User: The target is the sulfocyanin-like C-terminal domain-containing protein from Alicyclobacillus: MPKSKRLMSIVWTTALAAGVLTGCGDVANSAPSSLMVTNTASRTADIYLIAGYNRNNVWDNFNGYANGNLNFSVPVGYQVALHVTNDGGVPYDVGVYTSDQQLAFPGAGNSMEDYVQNPSAGIMPGSSTTYKFVASRVGDYLLADLLYQFPGHNPSHLPLGMWGRFHVTQSGTPHVSST

My starting design is a 68-residue minibinder: MDFRERLKNFKEQLEDAVSAVLSDPKNTGKNLEEKKEELKQKKAWYAKSFPPSPDVDRVIAEFMALLD

Predicted structure:
Amino acid sequence: MPKSKRLMSIVWTTALAAGVLTGCGDVANSAPSSLMVTNTASRTADIYLIAGYNRNNVWDNFNGYANGNLNFSVPVGYQVALHVTNDGGVPYDVGVYTSDQQLAFPGAGNSMEDYVQNPSAGIMPGSSTTYKFVASRVGDYLLADLLYQFPGHNPSHLPLGMWGRFHVTQSGTPHVSST
Amino acid sequence: MDFRERLKNFKEQLEDAVSAVLSDPKNTGKNLEEKKEELKQKKAWYAKSFPPSPDVDRVIAEFMALLD
């Protein structure tokens, strides 16, 4: 009867690994207040993004947020750093763009010309990068992934919902909100 | 992240993408076939980020079976 003891151990181990534990990898979204660290004296904002944070929106999210549900706001003149990690299964990227998908500030991600020069651009799964820029002009911008899933055939992640909002205000204090 | 975790995430994301395409009632007929072809090309392009491996080959074979 020693085979039945090993079979029960295998079943027990499989049951522990199977249904309930597969949900443990699908974590709740980051709290908006945890995403930005600011210093009013130096006029800096450090923003911490995790692309592919959970399974929301087919992994196409920042910290679980998609479809314009994440909002950053900084006053004009702030020095911004986007600290981006890719926890997903595919290449991702991020930048701050005008509504016509042009890079809004020098250094705020990859421009479309940057992607033409390097079609393999982006942040590989498990990798991180930092984009630094000055929020030099008041306006409302997209925080989005313009990296194409497959150059020439698939859209970028933007029309798949991988975007939030980035506001540059005349005055006030930096803040983050979600909807 | 190590190779095993990258491969696990790759597999799960492809499975979720297939499920999203197959479960959308607007994906019928020619539109469905176009979406399936896009997924096959996405898999091939993303798979280039891995070194040659029997484990990657198995993930690809399982993915193709979901699109049958």

Where do they meet?

Advisor: Two binder helices lie against a site made mostly of loops. Helix 1 meets target Arg55, Trp59 and the stretch from Asp87 to Tyr92, while helix 2 meets target Val90, Pro91 and Gln149 to Pro151. Nothing here is assayed; every structure and binding effect is a model's prediction.

User: How's binding affected by p.Met1Leu with p.Asp16Asn?

Advisor: Very negatively, the model predicts. The binder's Met1 rests against target Asp87, Pro125 and Gly126. Its Asp16, in helix 1, forms a salt bridge with target Arg55 and a hydrogen bond with Trp59. Asparagine lacks the charge for that bridge, a possible cause, but the variant has no reliable pose.

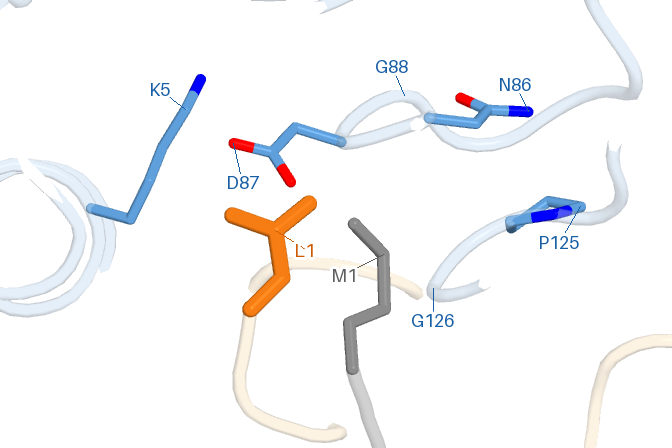
p.Met1Leu is shown with the old side chain gray, the new one orange, and target residues including Asp87 and Pro125 blue. The close-ups each come from a single predicted structure, whose polar contacts are dashed; a bond that most other predictions lack is treated as absent in the text.

User: Compare the p.Gln13Glu, p.Lys42Met variant with the best design so far: which binds more tightly?

Advisor: The starting design, by a wide predicted margin. Its Gln13, in helix 1, lies against target Trp59 and Val90 and hydrogen-bonds to Tyr92 and the Gly89 backbone. Its Lys42, in helix 2, hydrogen-bonds to target Gln149. The variant cannot be placed confidently, but burying glutamate's charge or losing lysine's amine could each hurt.

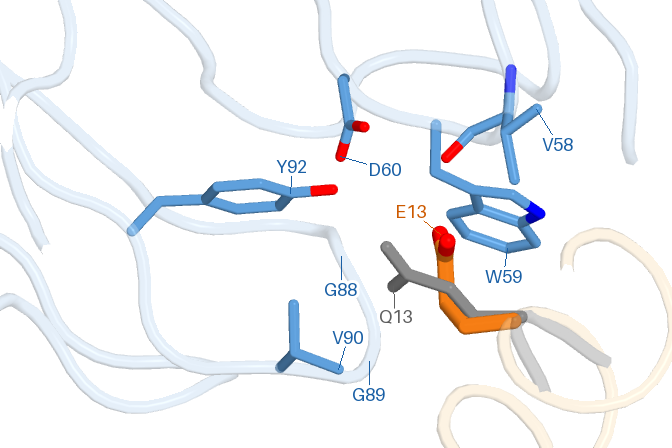
p.Gln13Glu is laid onto the earlier pose beside target Trp59, Gly89 and Tyr92.

User: Does p.Gln13Asp with p.Glu38Asp leave binding intact?

Advisor: No, it impairs predicted binding, and no dependable pose emerges. Binder Glu38, in helix 2, only grazes target Asn154, so suspicion falls more on another acid at position 13.

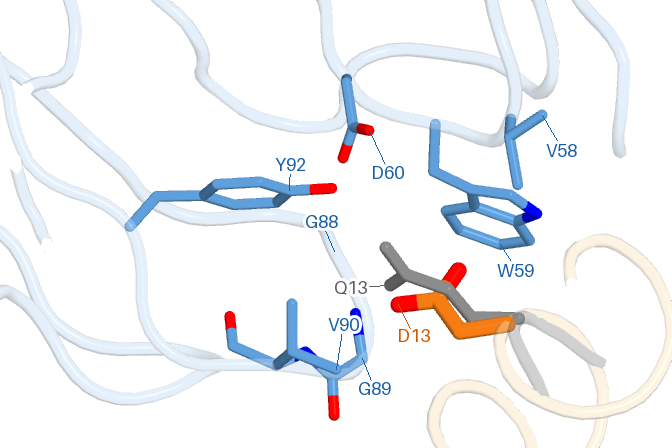
p.Gln13Asp is overlaid on the earlier pose near target Trp59, Asp60 and Val90.

User: What do p.Gln41Glu and p.Tyr46Phe do to binding?

Advisor: Very little, by prediction, so neither carries forward. In helix 2, position 41 still touches target Phe150, and the ring at 46 still meets target Val90, Pro91 and Gln149. Tyrosine's hydrogen bond to the Gln149 backbone disappears, but the pose shifts and binder Lys42 settles against target Phe150, perhaps compensating.

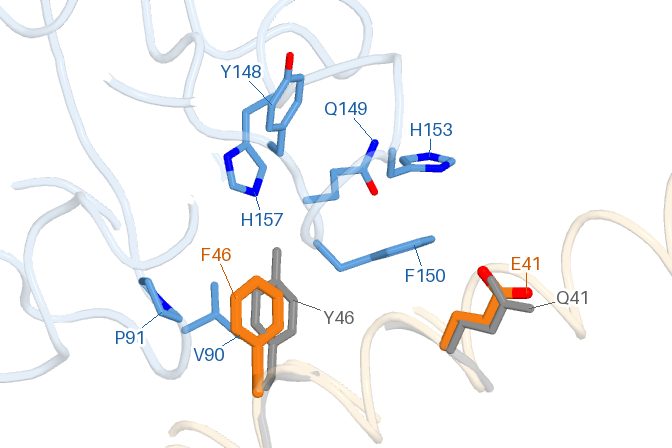
p.Tyr46Phe and p.Gln41Glu appear with target Val90, Pro91, Gln149 and Phe150.

User: Which binds more tightly, the p.Arg6Lys, p.Gln13Glu variant or the best design so far?

Advisor: The starting design is predicted to, by far. Binder Arg6, in helix 1, only brushes target Pro125, and lysine keeps its charge. The acid at 13 is again the likelier cause, though there is no trustworthy pose to inspect.

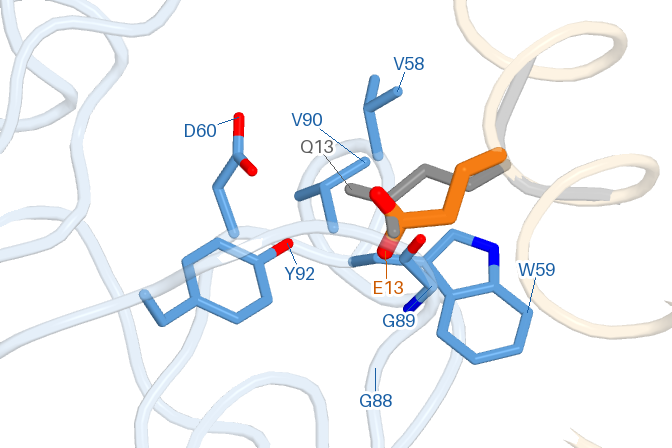
p.Gln13Glu is superimposed on the earlier pose among target Trp59, Val90 and Tyr92.

User: Does binding survive p.Glu12Pro with p.Glu38Asp?

Advisor: It is predicted to suffer badly, with no settled pose. Both binder glutamates are peripheral, Glu12 skimming target Arg55 and Trp59. Proline lacks a backbone amide hydrogen, however, and may distort helix 1 beside Gln13.

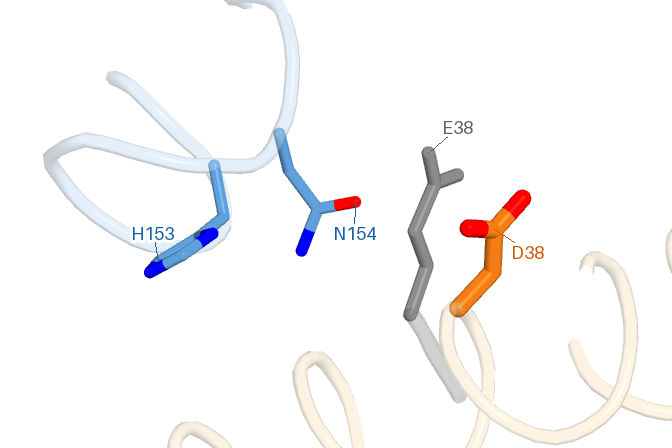
p.Glu38Asp is laid onto the earlier pose near target His153 and Asn154.

User: How's binding affected by p.Glu12Val with p.Asp16Phe?

Advisor: Predicted binding falls sharply, and placement becomes uncertain. Two binder acids near target Arg55 turn hydrophobic. Phenylalanine can supply neither Asp16's salt bridge nor its hydrogen bond to target Trp59, which plausibly contributes.

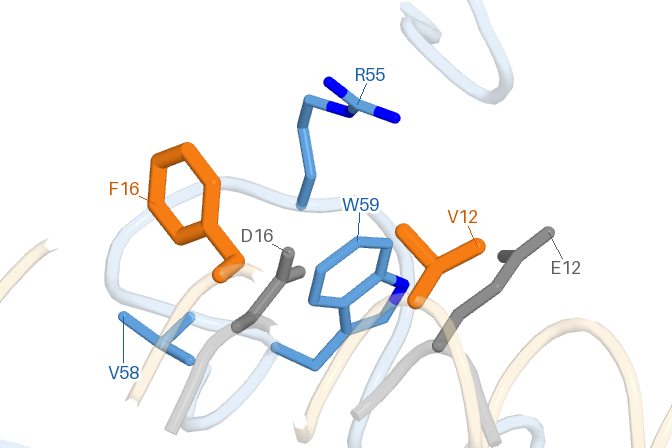
p.Asp16Phe and p.Glu12Val appear with target Arg55, Val58 and Trp59.

User: Compare p.Ala20Glu plus p.Lys42Tyr with the best design so far: which binds better?

Advisor: The starting design, by a large computed margin. Binder Ala20, in helix 1, just reaches target Val58, so glutamate would bring charge to a hydrophobic neighbor. Tyrosine at 42 might disrupt the bond to target Gln149. Without a reliable pose, both explanations are tentative.

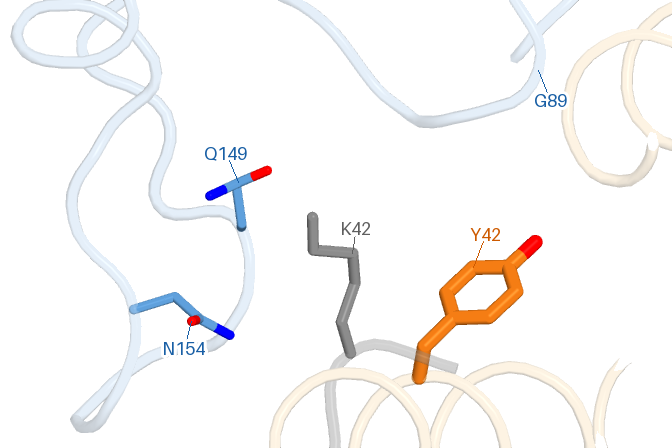
p.Lys42Tyr is overlaid on the earlier pose with target Gly89, Gln149 and Asn154.

User: Does p.Asp16Leu with p.Ala17Tyr leave binding intact?

Advisor: No, modelled binding is much weaker, with no clear pose. Leucine cannot form the bridge to target Arg55, and tyrosine adds bulk where binder Ala17 lightly touches target Val58. Either lost charge or crowding could be responsible.

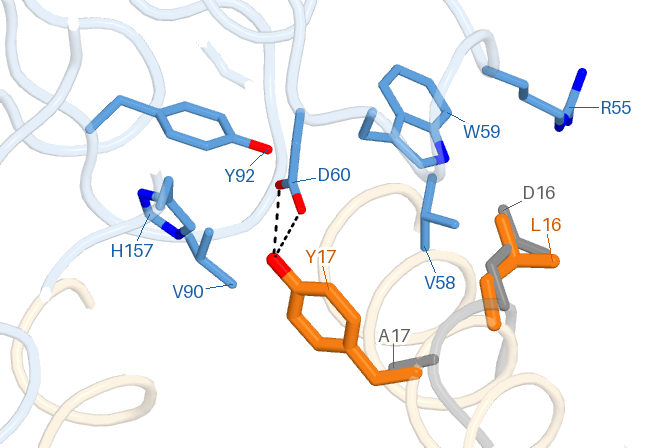
p.Asp16Leu and p.Ala17Tyr are drawn with target Arg55, Val58 and Trp59.

User: How does binding respond to p.Arg6Val with p.Glu38Leu?

Advisor: Very poorly in the prediction, which finds no convincing pose. The original side chains only graze target Pro125 and Asn154, respectively, so the contacts don't explain the loss.

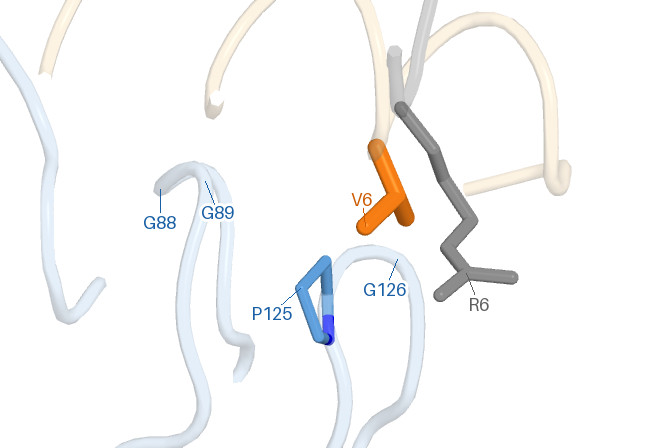
p.Arg6Val is superimposed on the earlier pose near target Pro125 and Gly126.

User: Which binds more tightly, the p.Asn9Leu, p.Gln41Asp variant or the best design so far?

Advisor: The variant is predicted to, and both replacements carry forward. In helix 1, Asn9 touches target Trp59 and hydrogen-bonds to the Asp87 backbone, whereas Leu9 lies against target Gly88. Binder position 41 leaves target Phe150 and just brushes Asn154. The pose shifts, bringing binder Trp45 against target Leu147. New nonpolar packing may explain the gain, but neither replacement can take sole credit.

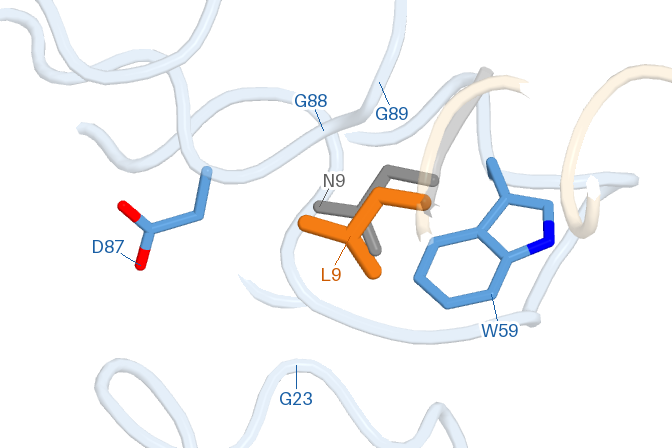
p.Asn9Leu appears with target Trp59, Asp87 and Gly88.

User: Does adding p.Glu38Asp and p.Tyr46Phe leave binding intact?

Advisor: No, it severely impairs predicted binding. Binder Tyr46 now hydrogen-bonds to target His157; phenylalanine loses that bond while staying against Val90 and Pro91. Binder Asp38 contacts target Pro155 more fully, but the pose shifts, separating binder Met1 from target Gly126 and binder Trp45 from target Leu147. The hydroxyl may matter more with its new partner.

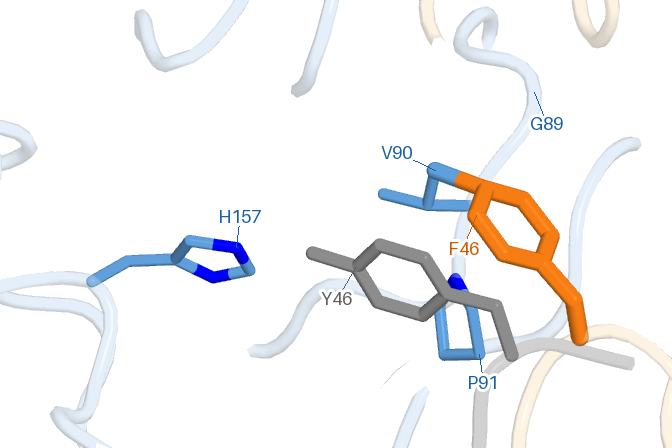
p.Tyr46Phe is drawn with target Val90, Pro91 and His157.

User: How's binding affected by p.Gln13His with p.Trp45Phe?

Advisor: Very positively, the model predicts, and both carry forward. Binder His13 stays against target Trp59 and Val90 without glutamine's hydrogen bonds, suggesting that a largely neutral ring suits this spot. In helix 2, Trp45 contacts target Pro91, Leu147 and Tyr148, while the smaller Phe45 meets target Phe150. Either aromatic pairing could be behind the gain.

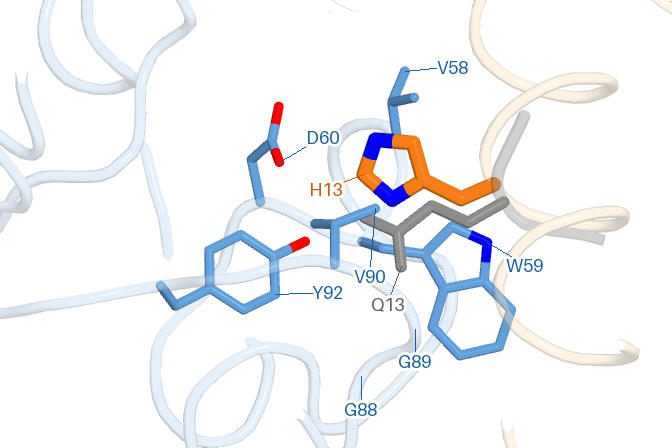
p.Gln13His appears among target Trp59, Gly89, Val90 and Tyr92.

User: Compare p.Lys42Tyr plus p.Tyr46Phe with the best design so far: which binds more tightly?

Advisor: The best design so far, by a wide predicted margin. Its Lys42 now hydrogen-bonds to the target's Pro155 backbone and rests on Leu160. The variant, which cannot be placed reliably, removes both that amine and the hydroxyl serving target His157, possibly unmooring helix 2.

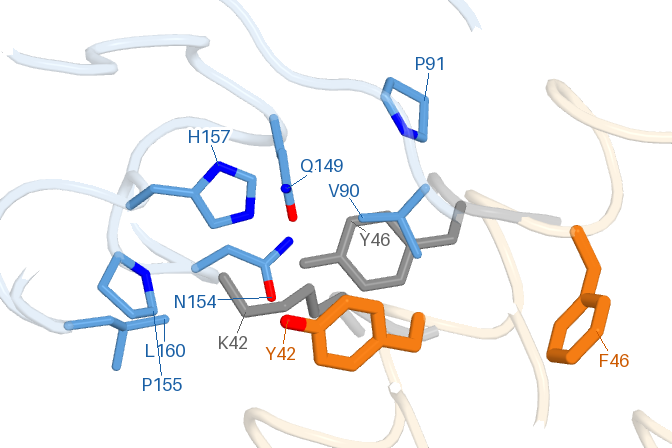
p.Lys42Tyr and p.Tyr46Phe are laid onto the earlier pose near target Pro155, His157 and Leu160.

User: Does p.Tyr46Phe with p.Ser49Ala preserve binding?

Advisor: No, expected binding drops steeply. In helix 2, Ala49 keeps serine's contact with target Pro91 and adds Pro125, but binder Phe46 has no stable target contact. Binder Met1 also leaves target Pro125, and binder Lys42 loses its backbone partner. This again hints that tyrosine's hydroxyl steadies the arrangement.

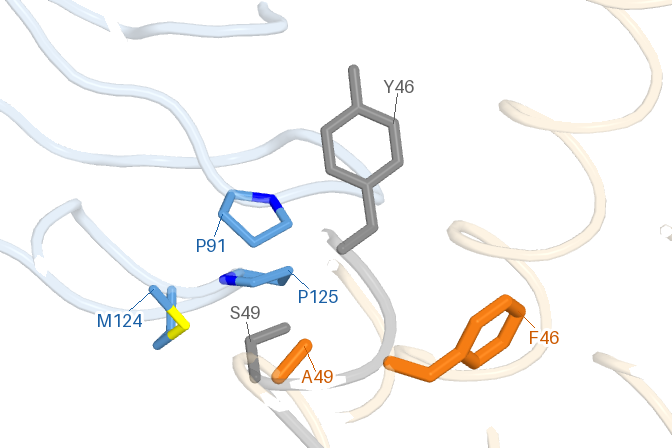
p.Tyr46Phe and p.Ser49Ala appear near target Pro91 and Pro125, with the old binder laid onto the new pose.

User: What do p.Ala17Lys and p.Lys42Tyr do to binding?

Advisor: They are predicted to weaken it greatly. Binder Lys17 gains packing against target Val58 and a salt bridge with Asp60. Binder Tyr42, though, only skims target His157 and Leu160, without the bond to Pro155. The new bridge apparently cannot make up for losing Lys42.

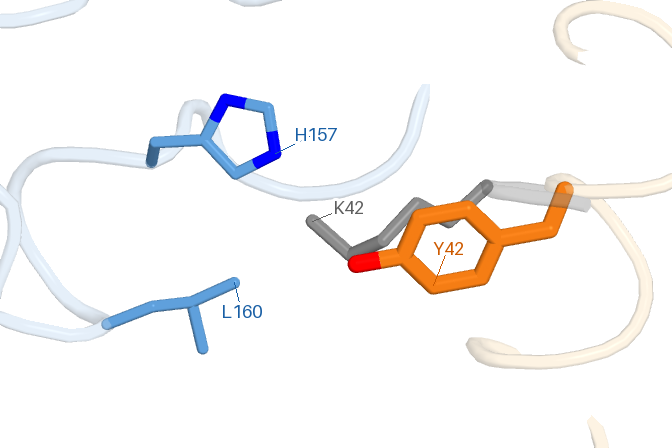
p.Lys42Tyr appears near target His157 and Leu160, with the old binder overlaid on the new pose.

User: Which binds more tightly, the p.Tyr46His, p.Lys48Ile variant or the best design so far?

Advisor: The best design so far is predicted to bind much more tightly. Binder His46 abandons target Val90, Pro91 and His157 for Tyr148, Gln149 and Phe150, bonding to the Gln149 backbone. As the pose shifts, helix 1 gains contacts with target Gly88 and Gly89, but binder Glu38 and Lys42 lose target Pro155. Neither residue at binder position 48 holds the target steadily, making 46 the likelier cause.

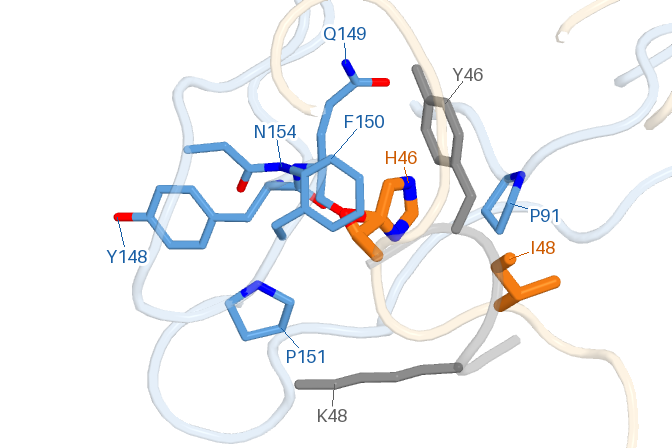
p.Tyr46His and p.Lys48Ile appear with target Tyr148, Gln149 and Phe150, the old binder superimposed on the new pose.

User: Which design is best overall?

Advisor: The one carrying p.Asn9Leu, p.Gln13His, p.Gln41Asp and p.Trp45Phe. It has a confidently modelled interface and is predicted to bind far better than the start.

Its sequence is: MDFRERLKLFKEHLEDAVSAVLSDPKNTGKNLEEKKEELKDKKAFYAKSFPPSPDVDRVIAEFMALLD

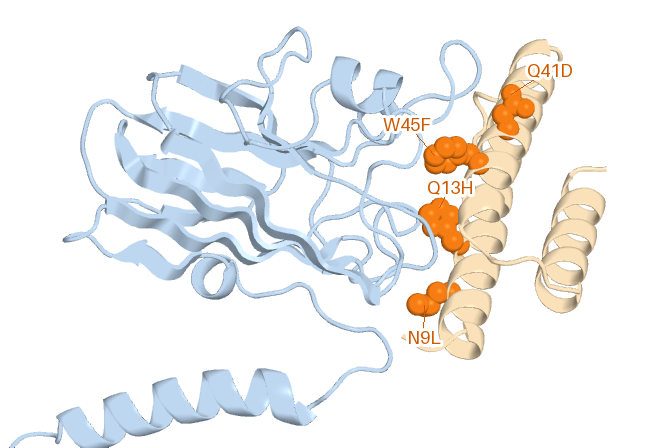
The final complex shows the target pale blue, the binder pale orange, and side chains differing from the start as orange spheres.

User: What does this target want from a binder?

Advisor: On helix 1, the predictions favor leucine at 9 against target Gly88, histidine at 13 against target Trp59 and Val90, and aspartate at 16 pairing with target Arg55 and Trp59.

On helix 2, they favor aspartate at 41 beside target His153 and Asn154, lysine at 42 reaching the target's Pro155 backbone, and phenylalanine at 45 against target Phe150. Tyrosine at 46 offers a ring to target Val90 and Pro91 and a hydroxyl to His157.

They disfavor acids at binder position 13, proline at 12, removing the charge at 16, replacing Lys42, and replacing Tyr46 once it bonds to target His157. Because the replacements come in pairs, each single-position preference remains an inference.